Scientist: The surface this nanobody covers on its target, an NlpC/P60 domain-containing protein from Pseudomonadota, takes in two helical stretches, nearby loops and both ends of the chain.

The target is MRALILSEARSWIGTPYHHQMSVKGAGCDCLGLVRGVWRALCGPEPEVLPPYAPDWSERTGIDTLSAAAGRWLVPLEALHARPGDVLLFRYAPNGFARHCAILSEPDRILHAWRGQSVCETALGPFWRRRISGAYAFPQN

The starting nanobody is QLQLVESGGGLVQAGGSMRLSCAASGSITGLVFGWHRQAPGKQRELVAAIANRVSVYDDSVKGRFTISRDNTKNTVYLQMNSLKVEDTAVYYCARDLSLVTDEYYWGQGTQVTVSS

Predicted structure:
Amino acid sequence: MRALILSEARSWIGTPYHHQMSVKGAGCDCLGLVRGVWRALCGPEPEVLPPYAPDWSERTGIDTLSAAAGRWLVPLEALHARPGDVLLFRYAPNGFARHCAILSEPDRILHAWRGQSVCETALGPFWRRRISGAYAFPQN
Amino acid sequence: QLQLVESGGGLVQAGGSMRLSCAASGSITGLVFGWHRQAPGKQRELVAAIANRVSVYDDSVKGRFTISRDNTKNTVYLQMNSLKVEDTAVYYCARDLSLVTDEYYWGQGTQVTVSS
Repeated sequence: MRALILSEARSWIGTPYHHQMSVKGAGCDCLGLVRGVWRALCGPEPEVLPPYAPDWSERTGIDTLSAAAGRWLVPLEALHARPGDVLLFRYAPNGFARHCAILSEPDRILHAWRGQSVCETALGPFWRRRISGAYAFPQN
Repeated sequence: QLQLVESGGGLVQAGGSMRLSCAASGSITGLVFGWHRQAPGKQRELVAAIANRVSVYDDSVKGRFTISRDNTKNTVYLQMNSLKVEDTAVYYCARDLSLVTDEYYWGQGTQVTVSS
């Protein structure tokens, strides 16, 4: 039921940006939005994520955001992504994923980005060329 | 397979209230459910759905119907208030087998008839 995913994700609009938080109305970051939607749909989170430092992936050489997405969510081809699916983004062509969002319409995303509250913005050329992965919420 | 049995349907006057129950044969914690209805000669349509902490409603029933769940009783409810003749249908409880596909496991259905 993609309507359940989108109804929850939109209810986060206006949540202030706070690093590593996931509390609707109080604070979240880009991952915190996806975590909050997970809890509303699926129940308890499958693992406790460690605090993520700004240089975590660089220090370890591991794309930790993509790895976590692969554990929590079901990978799919980005071309087949539909509203309610999660998109990951990289800033550099050979870089690690640094941002995530929920696809809300074929050309729009819900996310918390650059210290801004959760909002719906265009999935324009900047983001489209930076998609590094797409994922569906799991089946039961 | 989780079995679903609907109850609570019947005849009610327009403006009245009724509560439908969907009893499951096992735990419903973490599962997604919906109420659907099918009027004579029409396609089955979603009325309301509920996940862990989120619910959605068809526009025609918003403010009048409430979906709820009691995980300790393994039961999903549909509270129907301000009933209209247009609400006359067979109501089905369904388990949504996937958040992202249209795969359902259906109950048997219960008739709701709203008389004017």

Colleague: Every gain, loss or lack of change I describe is a computational estimate, as is every structure, and none is measured. Numbering runs sequentially along each chain, without an antibody scheme. Each design alters the parent sequence, meaning the best nanobody so far.

Scientist: In CDR2, Val56 rests against the target's Leu4. What does aspartate in place of Val56 do?

Colleague: It is predicted to be harmful. No reliable binding arrangement emerges, perhaps because a carboxylate gives up water poorly beside a leucine.

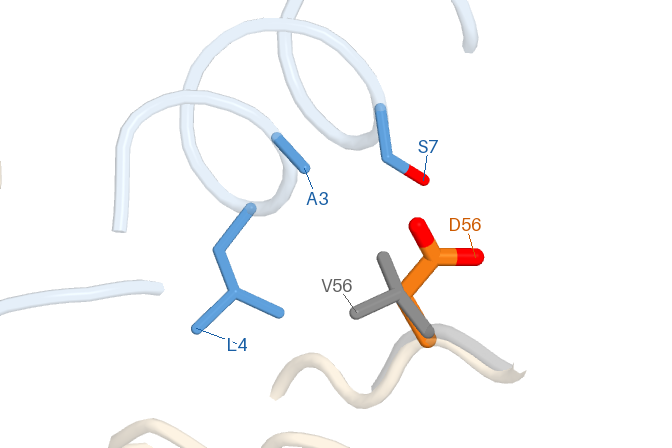
Aspartate (orange) in place of Val56 (gray) is shown with target Ala3, Leu4 and Ser7 (blue). Dashes in these pictures mark polar contacts in a single prediction; only those that persist from model to model count as bonds in the text.

Scientist: And asparagine in place of Val54, which touches the target's Leu4 and Glu8?

Colleague: Predicted binding is reduced, and the nanobody's placement is uncertain. A polar amide probably covers that leucine less well than valine does.

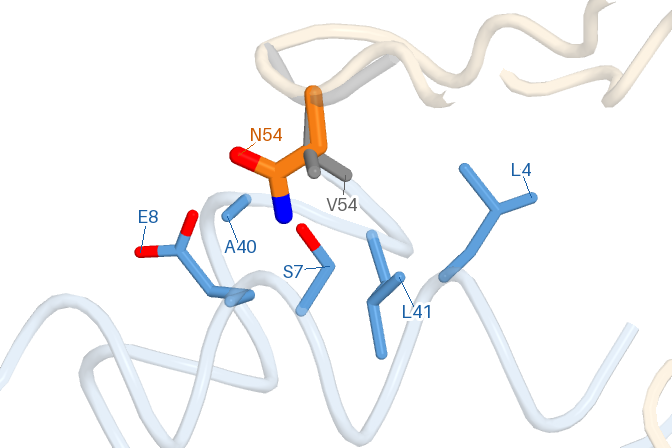
Asparagine in place of Val54 is overlaid on the parent's pose, with target Leu4, Ser7, Glu8, Ala40 and Leu41.

Scientist: Val32 in CDR1 only grazes the target's Leu4 and Asn140. What about tryptophan in its place?

Colleague: That substitution is expected to reduce affinity. There is no dependable complex to inspect, but the indole may be too bulky here.

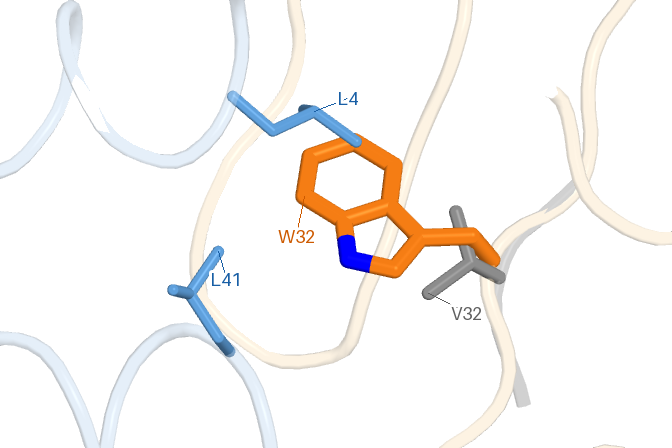
Tryptophan in place of Val32 is overlaid on the parent's pose, with target Leu4 and Leu41.

Scientist: Arg53 in CDR2 lies against the target's Ala40, and their backbones share a hydrogen bond. How does leucine in place of Arg53 fare?

Colleague: It is predicted to be helpful, and this design becomes the parent sequence. Both contacts persist, and the binder's Val54 now reaches that alanine too. A backbone bond needs no particular side chain, and leucine plausibly suits the small nonpolar neighbour better than charged arginine.

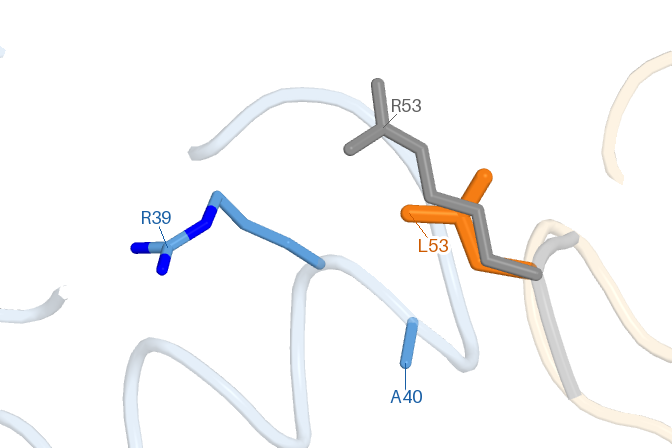
Leucine in place of Arg53 appears with target Arg39 and Ala40.

Scientist: Nearby, the binder's Ala51 meets the target's Leu4 and Leu41. What happens with leucine in place of Ala51?

Colleague: Predicted binding is greatly reduced, with no convincing fit. The two target leucines probably leave room for only a small residue.

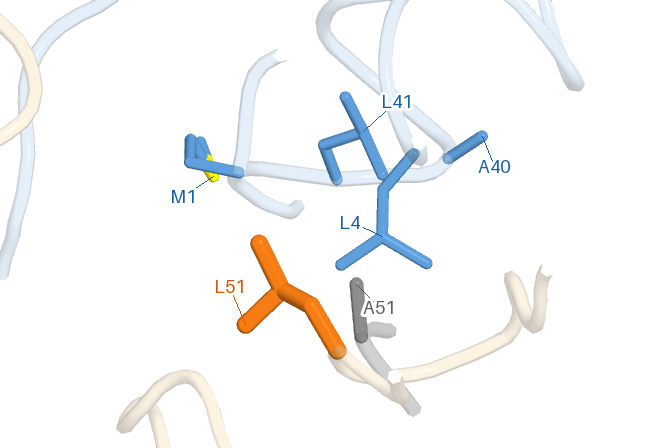
Leucine in place of Ala51 is drawn with target Met1, Leu4, Ala40 and Leu41.

Scientist: In CDR3, Ser98 touches target Gln139 and hydrogen-bonds to target Met1, backbone to backbone. What about methionine in place of Ser98?

Colleague: This is predicted to be very damaging. The complex is too uncertain to interpret, though a longer side chain might push the loop away from the target's chain ends.

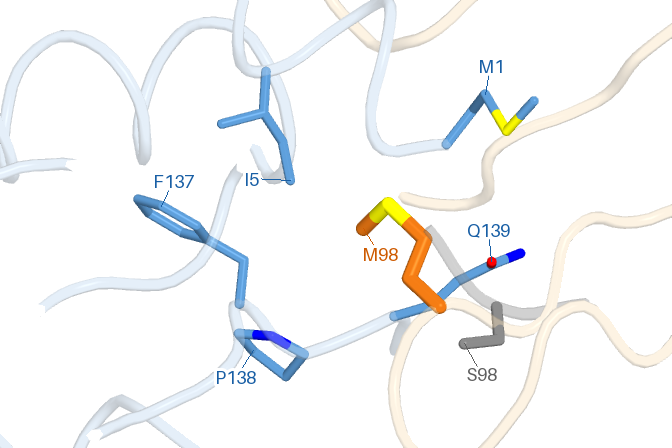
Methionine in place of Ser98 appears with target Met1, Ile5, Phe137, Pro138 and Gln139.

Scientist: Gly30 in CDR1 just brushes the target's Asn140. Does asparagine in place of Gly30 matter?

Colleague: Predicted binding is essentially unchanged, so the parent sequence stays. The asparagine contacts target Cys42, and both its backbone and that of the binder's Val32 hydrogen-bond to target Asn140. These added contacts bring no evident benefit.

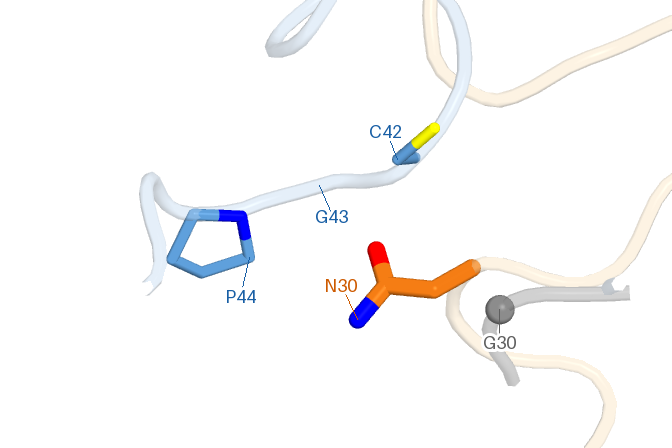
Asparagine in place of Gly30 is shown with target Cys42, Gly43 and Pro44.

Scientist: Arg95 in CDR3 also makes only glancing contact with target Asn140. What comes of histidine in place of Arg95?

Colleague: It is expected to reduce affinity sharply, and no trustworthy pose results. So faint a contact doesn't explain this; the arginine may help shape the nanobody's own loop.

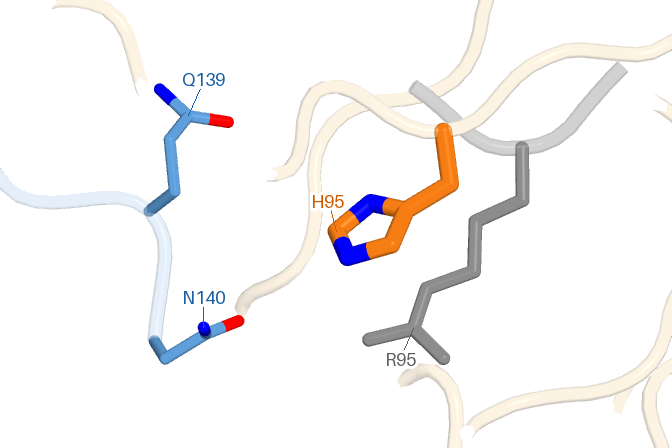
Histidine in place of Arg95 appears with target Gln139 and Asn140.

Scientist: What about methionine in place of Ala51, against the target's Leu4 and Leu41?

Colleague: That is predicted to be very harmful, leaving the binding geometry unresolved. Methionine is more flexible than leucine, so their shared bulk is the likely problem.

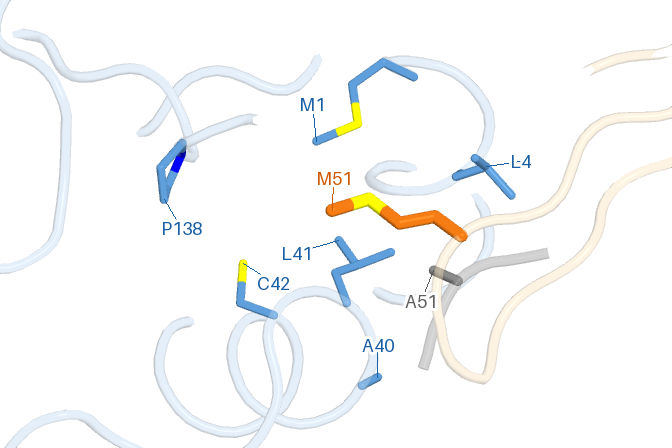
Methionine in place of Ala51 is drawn with target Met1, Leu4, Ala40, Leu41, Cys42 and Pro138.

Scientist: Ser55 in CDR2 skims the target's Leu4 and Ser7. How does glutamate in place of Ser55 compare?

Colleague: It is predicted to be harmless, with no real gain, and isn't kept. Glutamate skims the same residues, while the binder's Gly30 gains a backbone hydrogen bond to target Asn140. The charge presumably stays in water.

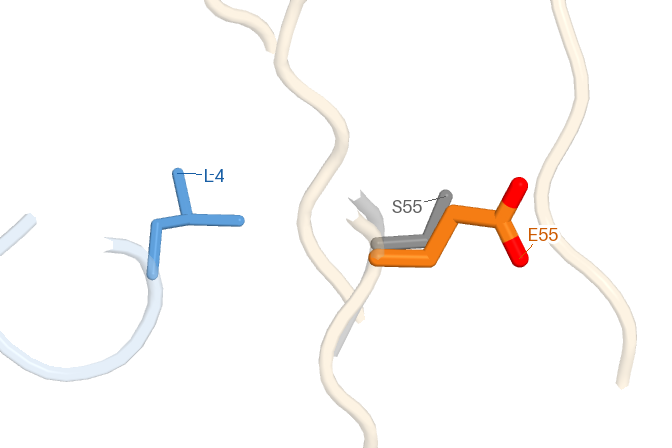
Glutamate in place of Ser55 is shown with target Leu4.

Scientist: Leu99 in CDR3 leans on target Leu41, and its backbone hydrogen-bonds to those of target Met1 and Arg2. What does phenylalanine in place of Leu99 do?

Colleague: Predicted binding is greatly improved, making this the parent sequence. Phenylalanine nestles against the target's Arg2, Ile5, Phe137 and Gln139, with backbone hydrogen bonds to target Arg2 and Arg82. The binder's Val32 gains contact with target Met1 and Gln139, and its Val100 with target Val74. Meanwhile, binder Leu46 leaves target Met1, and binder Ser98 leaves target Gln139. The broad ring probably fills the space between the target's chain ends better, resettling the interface.

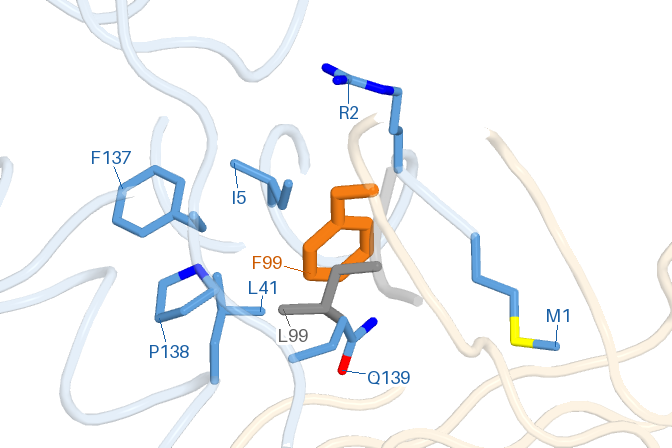
Phenylalanine in place of Leu99 appears with target Met1, Arg2, Ile5, Leu41, Phe137, Pro138 and Gln139.

Scientist: The binder's Gly30 now lightly touches target Cys42 and Asn140. What about serine in its place?

Colleague: The substitution is predicted to be tolerated, without advantage, so glycine stays. Serine hydrogen-bonds to the backbone of target Cys42. As with asparagine, a bond at this edge may merely replace one with water.

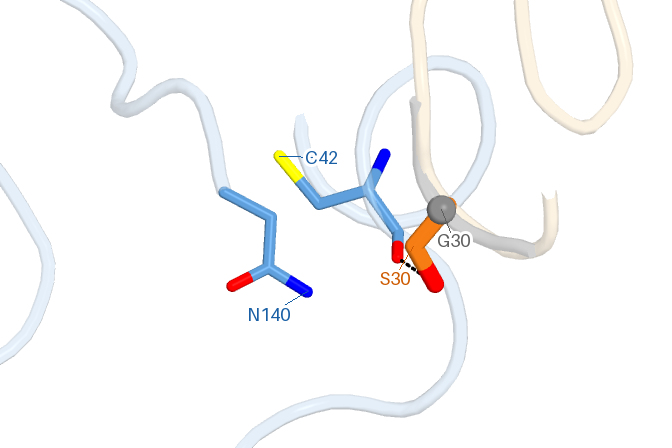
Serine in place of Gly30 is drawn with target Cys42 and Asn140.

Scientist: Ala49 in CDR2 sits against target Met1 and Leu4. And serine in place of Ala49?

Colleague: It is predicted to be severely damaging. Serine keeps both contacts, and binder Leu46 regains target Met1, but binder Phe99 loses its packing against target Arg2, and binder Val100 loses target Val74 and Leu76. Burying a hydroxyl among nonpolar side chains may be costly and may shift CDR3.

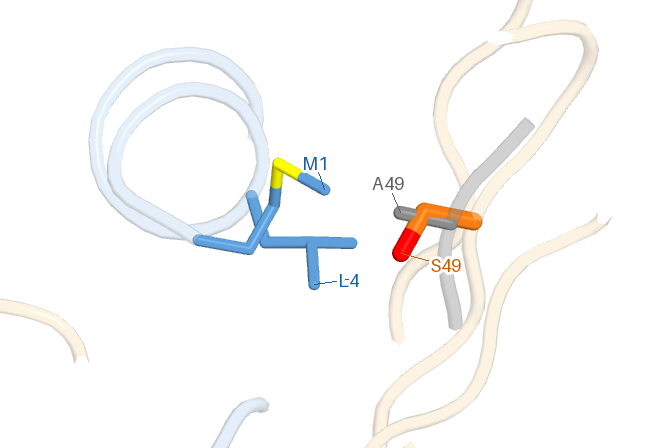
Serine in place of Ala49 is shown with target Met1 and Leu4.

Scientist: How about glycine in place of Ala51, removing the methyl that meets target Leu4 and Leu41?

Colleague: Predicted binding is about unchanged, and the parent sequence keeps alanine. Glycine hardly reaches those leucines or target Ala40, and binder Val100 loses target Leu76. However, binder Val32 now contacts both leucines and makes a backbone hydrogen bond to target Gln139, which may compensate. Smallness seems to matter more than the methyl itself.

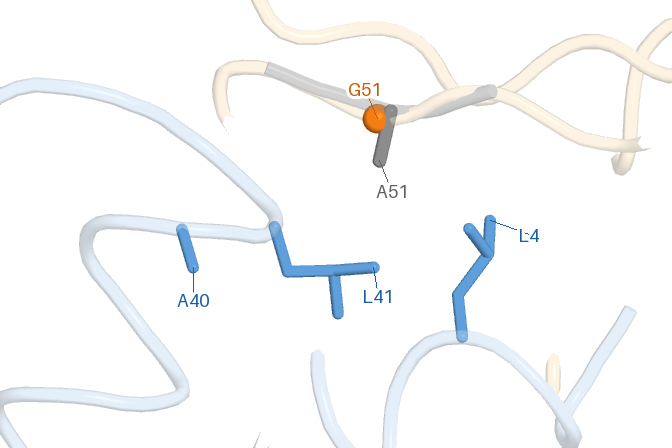
Glycine in place of Ala51 appears with target Leu4, Ala40 and Leu41.

Scientist: Asp96 in CDR3 touches target Met1 and hydrogen-bonds to its backbone. What follows from leucine in place of Asp96?

Colleague: That is expected to enhance affinity, and it is carried forward. Leucine lies against target Met1 and Gln139, and binder Val32 gains a backbone hydrogen bond to that glutamine. The bonds from the aspartate and binder Tyr104 to the methionine's backbone disappear, so nonpolar packing apparently outweighs them.

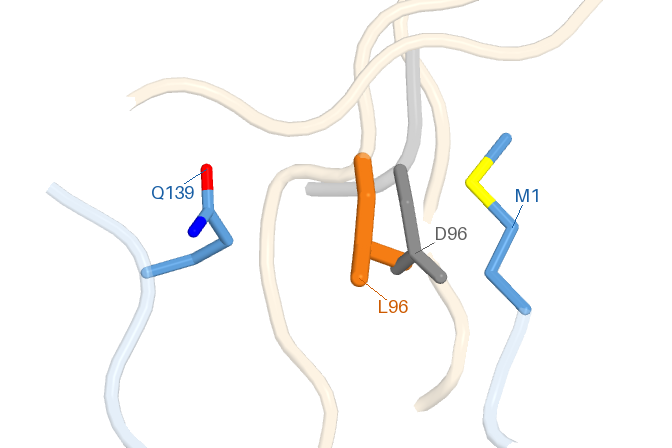
Leucine in place of Asp96 is drawn with target Met1 and Gln139.

Scientist: Which design ranks highest overall?

Colleague: The one with leucine in place of Arg53, leucine in place of Asp96 and phenylalanine in place of Leu99. Its predicted binding is greatly improved over the start, and its interface is confidently modelled.

Its sequence is QLQLVESGGGLVQAGGSMRLSCAASGSITGLVFGWHRQAPGKQRELVAAIANLVSVYDDSVKGRFTISRDNTKNTVYLQMNSLKVEDTAVYYCARLLSFVTDEYYWGQGTQVTVSS

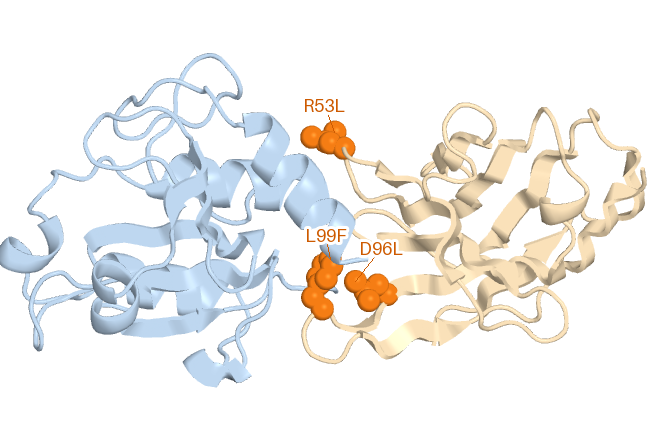
The final complex shows the target in pale blue and the binder in pale orange, with side chains that differ from the start as orange spheres.

Scientist: So what does this target want from a binder?

Colleague: The predictions favor nonpolar cover for the target's Met1, Leu4, Ala40 and Leu41. In the binder's CDR2, that means alanine at 49, alanine or glycine at 51, leucine at 53 and valines at 54 and 56, with Asn52 hydrogen-bonding to the target's backbone. In CDR3, they favor leucine at 96 and especially phenylalanine at 99, against the target's chain ends. Alongside these, binder Val100 covers target Val74 and Leu76, and binder Asp102 forms a salt bridge with target Arg82.

Binder positions 30 and 55 accept the polar substitutions tried, without benefit. The predictions argue against polarity at 49, 54 and 56, bulk at 32, 51 and 98, and histidine in place of Arg95.